Shaping a nanobody against FeoA

FeoA is a small protein of the bacterial ferrous iron transport system, and our target is the version from Azospirillaceae, possibly just one domain of it. The site is a group of strands with neighbouring loops and helices.

The target sequence: MKLSTLRRGQQARIHQINASDSLTRKLLEMGLEEGMDVTLLHEGPIARDPIAIRIAGDRVIALRRRDADAIHLSPLS

The starting binder, a 126-residue nanobody: QVQLVESGGGLVQAGGSLRLSCAASGNISNINGVGWYRQTPGSQRELVATIARLYGDYAGNTNYVDSVKGRFTISGDNAKNTVYLQMSSLKPEDTAVYYCNLQAFYQREAGPVDYWGQGTQVTVSS

Co-folded model of the target and the binder:
Amino acid sequence: MKLSTLRRGQQARIHQINASDSLTRKLLEMGLEEGMDVTLLHEGPIARDPIAIRIAGDRVIALRRRDADAIHLSPLS
Amino acid sequence: QVQLVESGGGLVQAGGSLRLSCAASGNISNINGVGWYRQTPGSQRELVATIARLYGDYAGNTNYVDSVKGRFTISGDNAKNTVYLQMSSLKPEDTAVYYCNLQAFYQREAGPVDYWGQGTQVTVSS
Repeated sequence: MKLSTLRRGQQARIHQINASDSLTRKLLEMGLEEGMDVTLLHEGPIARDPIAIRIAGDRVIALRRRDADAIHLSPLS
Repeated sequence: QVQLVESGGGLVQAGGSLRLSCAASGNISNINGVGWYRQTPGSQRELVATIARLYGDYAGNTNYVDSVKGRFTISGDNAKNTVYLQMSSLKPEDTAVYYCNLQAFYQREAGPVDYWGQGTQVTVSS
């Protein structure tokens, strides 16, 4: 499933980041890596955009929903 | 510890333009976005426009309600910690107090923390 489809409060694991080189670099600089657990915290009030996620249990970052389409998740169970 | 100051409101004739500013001060490292809201007496605050602060910058992820599309433009200046609302083709219906809302996320919070400015009056005369 894609990160863009994650529901508020739902947790999953980053399986694959299939993004352009520039977006991949920015995600890595923010500390987002394959194998990390993510939780959706918030969706913006218009068009559910942007999204805010917690990664590695302690950091919060924001993404555009269209950029989240490039991040593929696996269920934790 | 975020403070917001709106400015740029005033009286303008229909068809005119104004630019509102929302300057943020304090500890802003966790800011995810800024919204402009407006309120008339007797009504709830109405969302007008949002801009996201993504990847450490106001990167043009903007959204507008239908009633202002094509007339209002939200933008940000990360170096000045200021977000703007450029309002054009103003109508009497745009008369309201305009509020800046800043949303931040912190490690221990399940949801956003909202900060509000004091508001700036916009009055559009016919």

Every structure and binding effect here is a model prediction and should not be taken as an experimental finding. Numbering runs sequentially along each chain, with no antibody scheme. Mutations are always in the binder, and each mutant is compared with the parent sequence, the best design up to that point.

1. The first mutant changes I to M at position 31 in CDR1 and G to E at position 111 in CDR3. The starting design has no reliable placement, so neither old residue has known partners. It would seem that the pair leaves predicted affinity higher, and both mutations enter the parent sequence. M31 lies against the target's I61 and A62, while E111 only grazes its R8. Flexible methionine plausibly suits that greasy strand, but the credit cannot be divided.

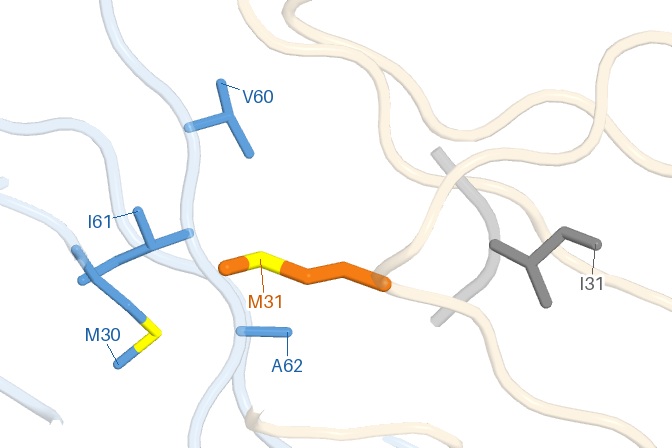
I to M at position 31 near the target's M30, V60, I61 and A62, with the old binder laid onto the new pose, the old side chain gray, the new one orange and target residues blue. Dashes in these pictures mark polar contacts in a single prediction; the description keeps to bonds found in a majority of the models.

2. Next come L to F at position 54 in CDR2 and Q to G at position 103 in CDR3. L54 nestles among the target's P50, A62, L63 and R64, and Q103 brushes its H42. Predicted binding outlook: likely very negative. The mutant has no dependable pose and is dropped. The ring may be too bulky, or glycine may loosen CDR3.

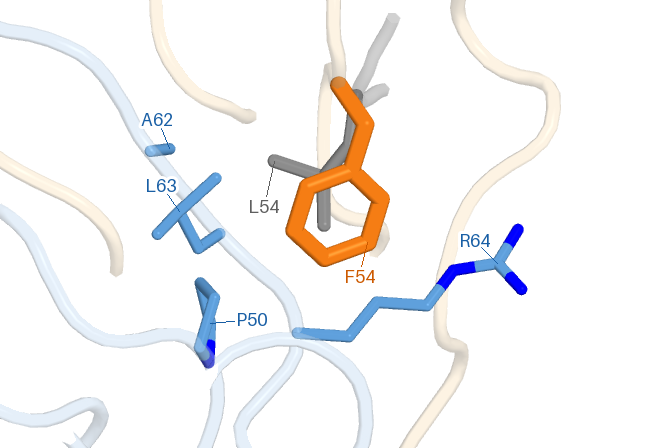
L to F at position 54, with the target's P50, A62, L63 and R64.

3. Q to D at position 107 alters a CDR3 residue in light contact with the target's D58, R59 and V60. The way I read the prediction, this is a loss for binding, so Q107 stays. The model can no longer place the binder with confidence. Aspartate is shorter, and its negative charge may be repelled by the target's D58.

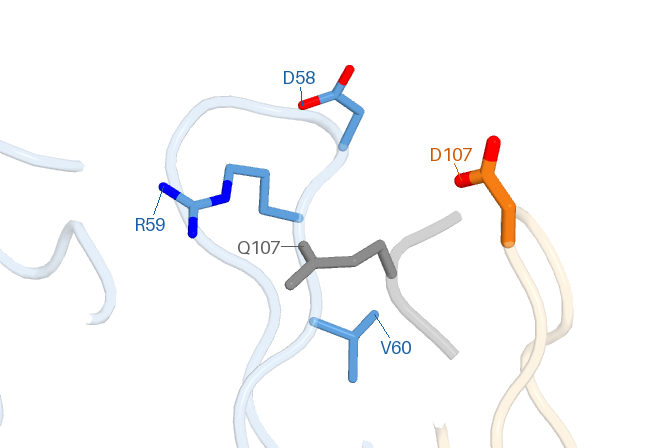
Q to D at position 107, laid onto the earlier pose beside the target's D58, R59 and V60.

4. G to I at position 33 adds a side chain to a CDR1 residue with no consistent target contact. This appears to leave modelled affinity much higher, and I33 joins the parent sequence. It rests on the target's P50, although the binder's F105 lets go of the target's V60. Isoleucine probably fills empty space against the nonpolar proline ring, and it may also stiffen the loop.

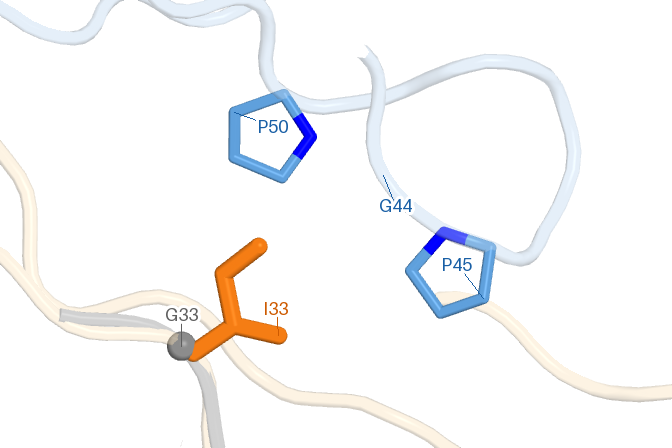
G to I at position 33, with the target's G44, P45 and P50.

5. This mutant pairs T to V at position 50 in CDR2 with F to S at position 105 in CDR3. T50 sits against the target's P45 and I46, and F105 covers its H42 and A52. Computed binding outlook: likely very negative. No trustworthy pose remains, and neither mutation is kept. Losing the aromatic ring is a plausible cause, but so is losing threonine's hydroxyl.

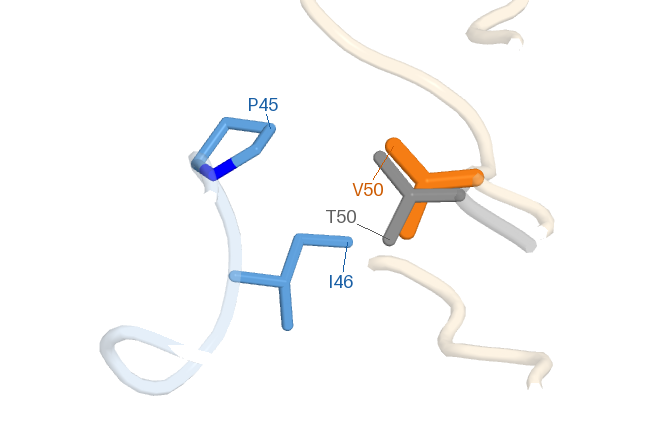
T to V at position 50, with the target's P45 and I46.

6. Y to L at position 55 replaces a busy CDR2 residue. Y55 touches the target's K26, M30, L63 and D67, and hydrogen bonds to D67 and the backbone of R64. As I see it, the prediction is a large loss for binding, and Y55 stays. Leucine keeps only M30, and the binder's A59 loses its backbone hydrogen bond to the target's R64. This partly polar patch seems to suit tyrosine's long ring and hydroxyl tip.

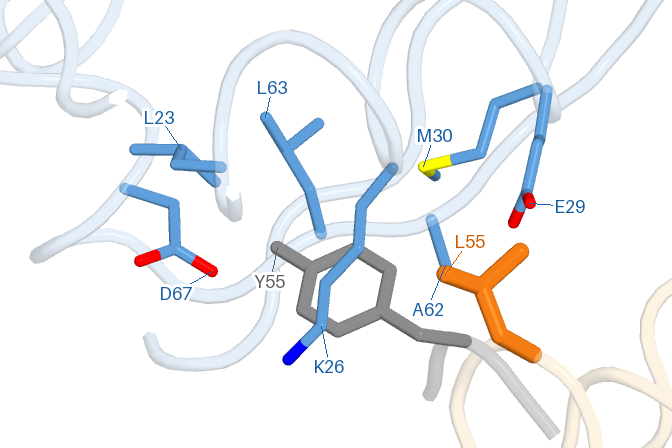
Y to L at position 55, with target residues including K26, M30, L63 and D67.

7. A to T at position 59 changes the CDR2 residue whose backbone bonds to the target's R64. It would seem that predicted affinity stays about where it was, and the parent sequence is unchanged. T59 merely skims R64, which suggests that this hydrogen bond matters little by itself.

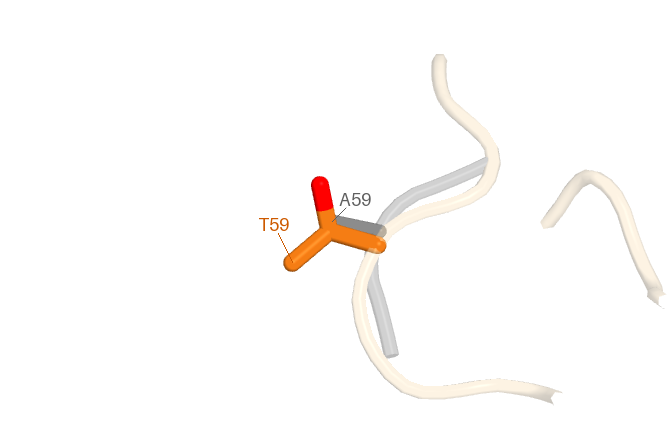
A to T at position 59, with no target residue close enough to draw.

8. L to I at position 54 rearranges the side chain lying among the target's P50, A62, L63 and R64. Modelled binding outlook: likely negative, so leucine remains. Isoleucine reaches the same partners, but the binder's Y55 loses its hydrogen bond to the target's R64 backbone. The fit seems sensitive to shape, and branching closer to the backbone may nudge the loop.

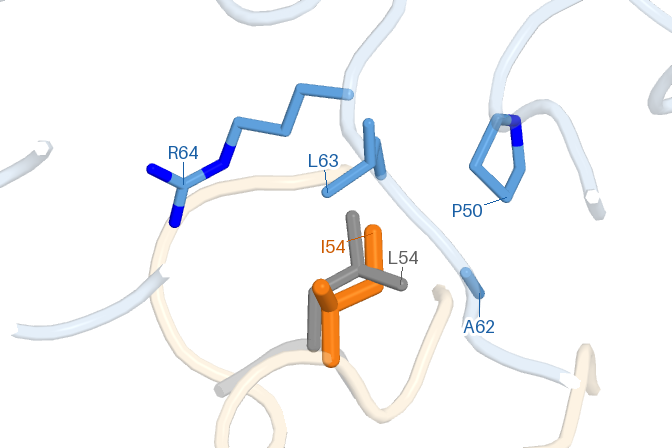
L to I at position 54, with the target's P50, A62, L63 and R64.

9. I to Y at position 33 enlarges the residue resting on the target's P50. To my eye, this is a large predicted loss for binding, and I33 is retained. Tyrosine still touches P50 and hydrogen bonds to the backbones of the target's P50 and A52. The binder's N63, F105 and E109 also gain contacts. However, its T50 comes off the target's I46, and its L54 comes off L63 and R64. The ring probably pries CDR2 away, costing more than the new bonds repay.

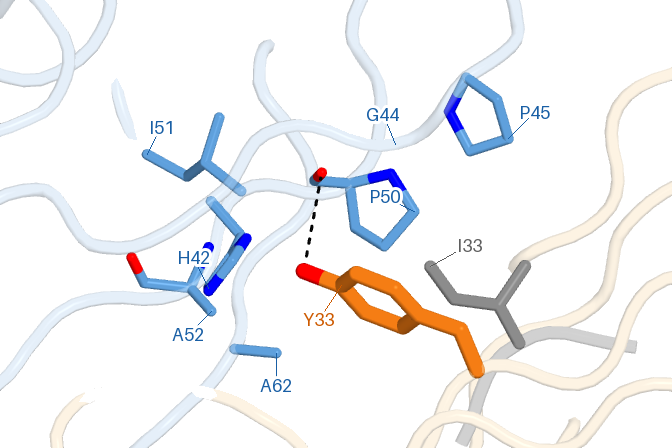
I to Y at position 33, with target residues including H42, P45, P50 and A52.

10. Here L to K at position 54 comes with P to L at position 112 in CDR3. L54 occupies its niche by the target's P50, A62, L63 and R64, while P112 leans on H42. The pair seems to leave computed affinity much lower, and it is discarded. The pose becomes uncertain. Lysine would bring positive charge into a largely nonpolar spot beside R64, though losing the rigid proline could also contribute.

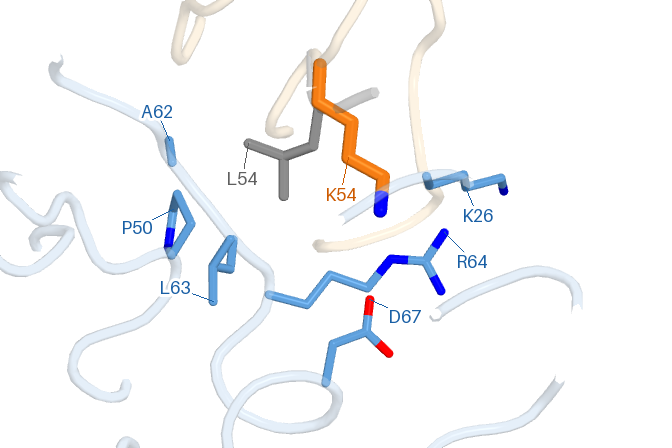
L to K at position 54, laid onto the earlier pose with target residues including P50, A62, L63 and R64.

11. T to L at position 50 is combined with R to K at position 108 in CDR3. T50 contacts the target's P45 and I46. R108 lies along the target's D58, making a salt bridge and a backbone-to-backbone hydrogen bond. Predicted binding outlook: likely very negative, and both are left behind. L50 keeps its partners, but K108 hardly reaches D58. Arginine's broad charged tip may hold the aspartate better, although position 50 could share the blame.

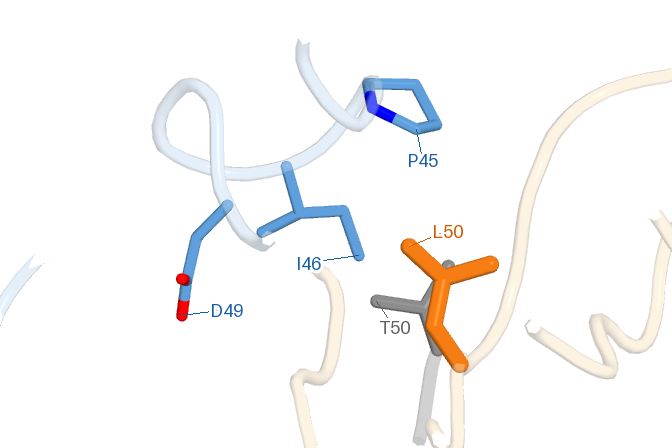
T to L at position 50, with the target's P45, I46 and D49.

12. The mutations are T to I at position 50, against the target's P45 and I46, and Y to W at position 55, which spans its K26, M30, L63 and D67 and bonds to R64 and D67. The way I see it, the model predicts a large loss for binding, so neither is kept. I50 holds the same contacts, but W55 retains only K26 and M30, without the hydrogen bonds. The binder's L54 also leaves the target's P50, and A59 loses its bond to R64. Tryptophan may fit poorly, though every replacement of T50 so far has also come in a poor pair.

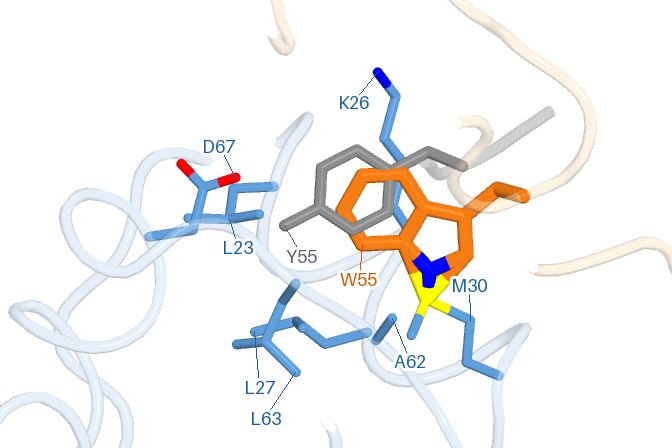
Y to W at position 55, with target residues including K26, M30, L63 and D67.

13. Y to G at position 55 removes that well-connected side chain, while Y to R at position 106 alters a CDR3 residue just grazing the target's V60. It would seem that predicted affinity ends up lower, and the parent sequence stands. G55 makes no lasting contact, and R106 still only grazes V60. The binder's M31 loses the target's A62, and A59 loses its bond to R64. The missing tyrosine is the likelier cause, but the contacts do not explain why this costs less than leucine did.

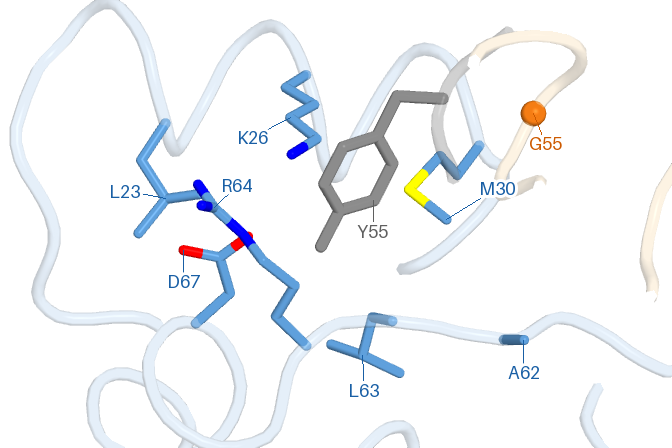
Y to G at position 55, with target residues including K26, M30, R64 and D67.

14. M to A at position 31 shortens the side chain lying on the target's I61 and A62. Computed binding outlook: likely negative, and M31 stays. Alanine loses I61 and scarcely meets A62, so this position appears to need nonpolar reach.

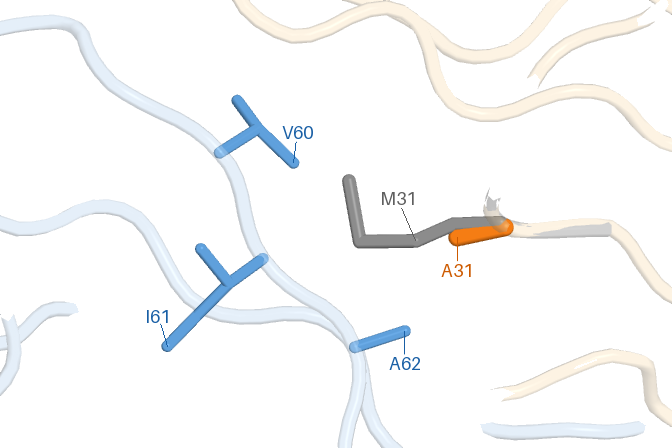
M to A at position 31, with the target's V60, I61 and A62.

15. E to R at position 109 reverses the charge of a CDR3 residue that brushes the target's V60. My reading is a predicted gain for binding, and R109 enters the parent sequence. It makes only glancing contact with the target's L41 and V60, which does not explain the gain. Removing a negative charge from the loop that meets the target's D58 might help.

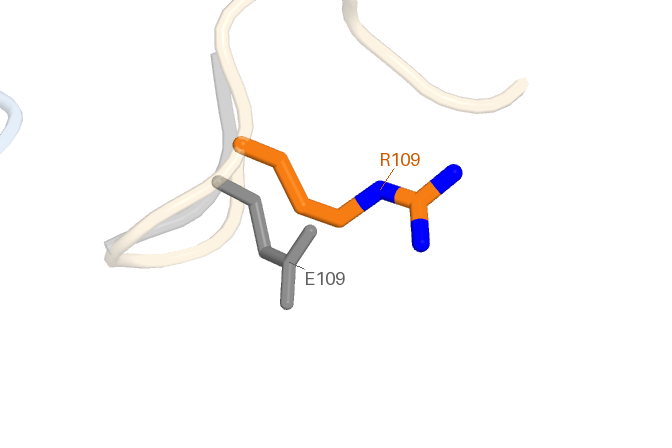
E to R at position 109, with no target residue close enough to draw.

16. Y to N at position 55 is paired with P to F at position 112. In the current parent sequence, Y55 rests only on the target's M30, and P112 on its H42. The pair appears to leave modelled affinity lower, and it is dropped. N55 barely reaches M30. F112 covers the target's H42 and A52, while the binder's F105 leaves them for V60. The binder's I33 gains the target's P45, and the backbone bond to R64 passes from A59 to G60. The two phenylalanines may compete for one surface, or the smaller residue at 55 may be responsible.

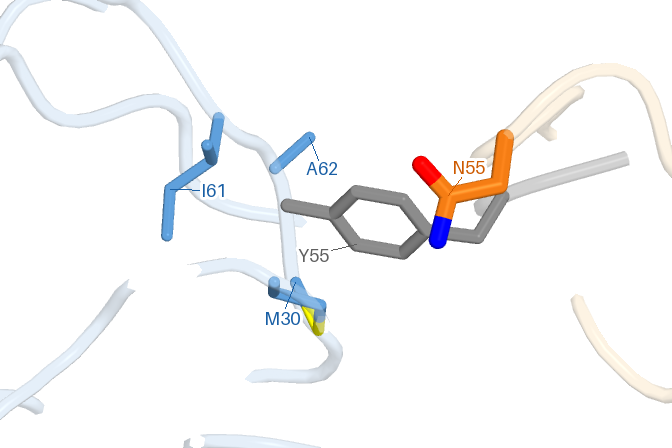
Y to N at position 55, with the target's M30, I61 and A62.

The best design is mutant 15, carrying M31, I33, R109 and E111. It has a confidently modelled interface and is predicted to bind far better than the start.

Its sequence: QVQLVESGGGLVQAGGSLRLSCAASGNISNMNIVGWYRQTPGSQRELVATIARLYGDYAGNTNYVDSVKGRFTISGDNAKNTVYLQMSSLKPEDTAVYYCNLQAFYQRRAEPVDYWGQGTQVTVSS

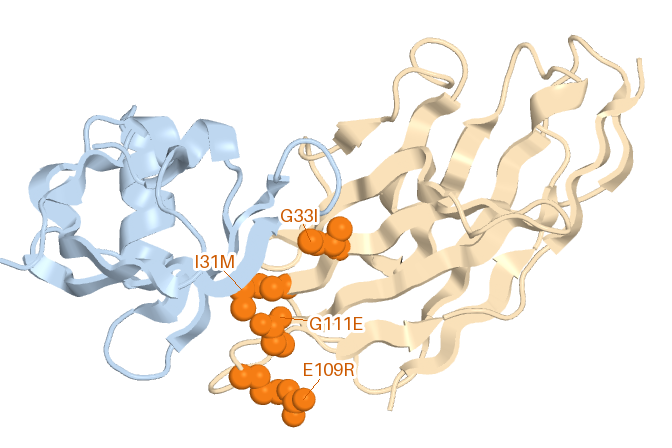
The final complex, with the target pale blue, the binder pale orange and side chains that differ from the start as orange spheres.

The predictions favor well-fitted nonpolar side chains at the centre of this site: methionine at binder position 31 for the target's I61 and A62, isoleucine at 33 for P50, and leucine at 54 between P50 and R64. They favor tyrosine at 55 against the target's M30, though its hydrogen bonds are absent from the final model. The binder's L47, T50 and N63 meet the target's loop around I46, with N63 bonding to D49.

In CDR3, the favored design keeps F105 and P112 over the target's H42, Q107 bonding to the V60 backbone and R108 against D58, with arginine preferred to glutamate at 109. The cases for T50, F105, R108 and P112 rest on paired mutations and are less certain. The predictions argue against tyrosine's bulk at 33, trimming 31 to alanine, reshaping 54, replacing Y55 and putting aspartate at 107.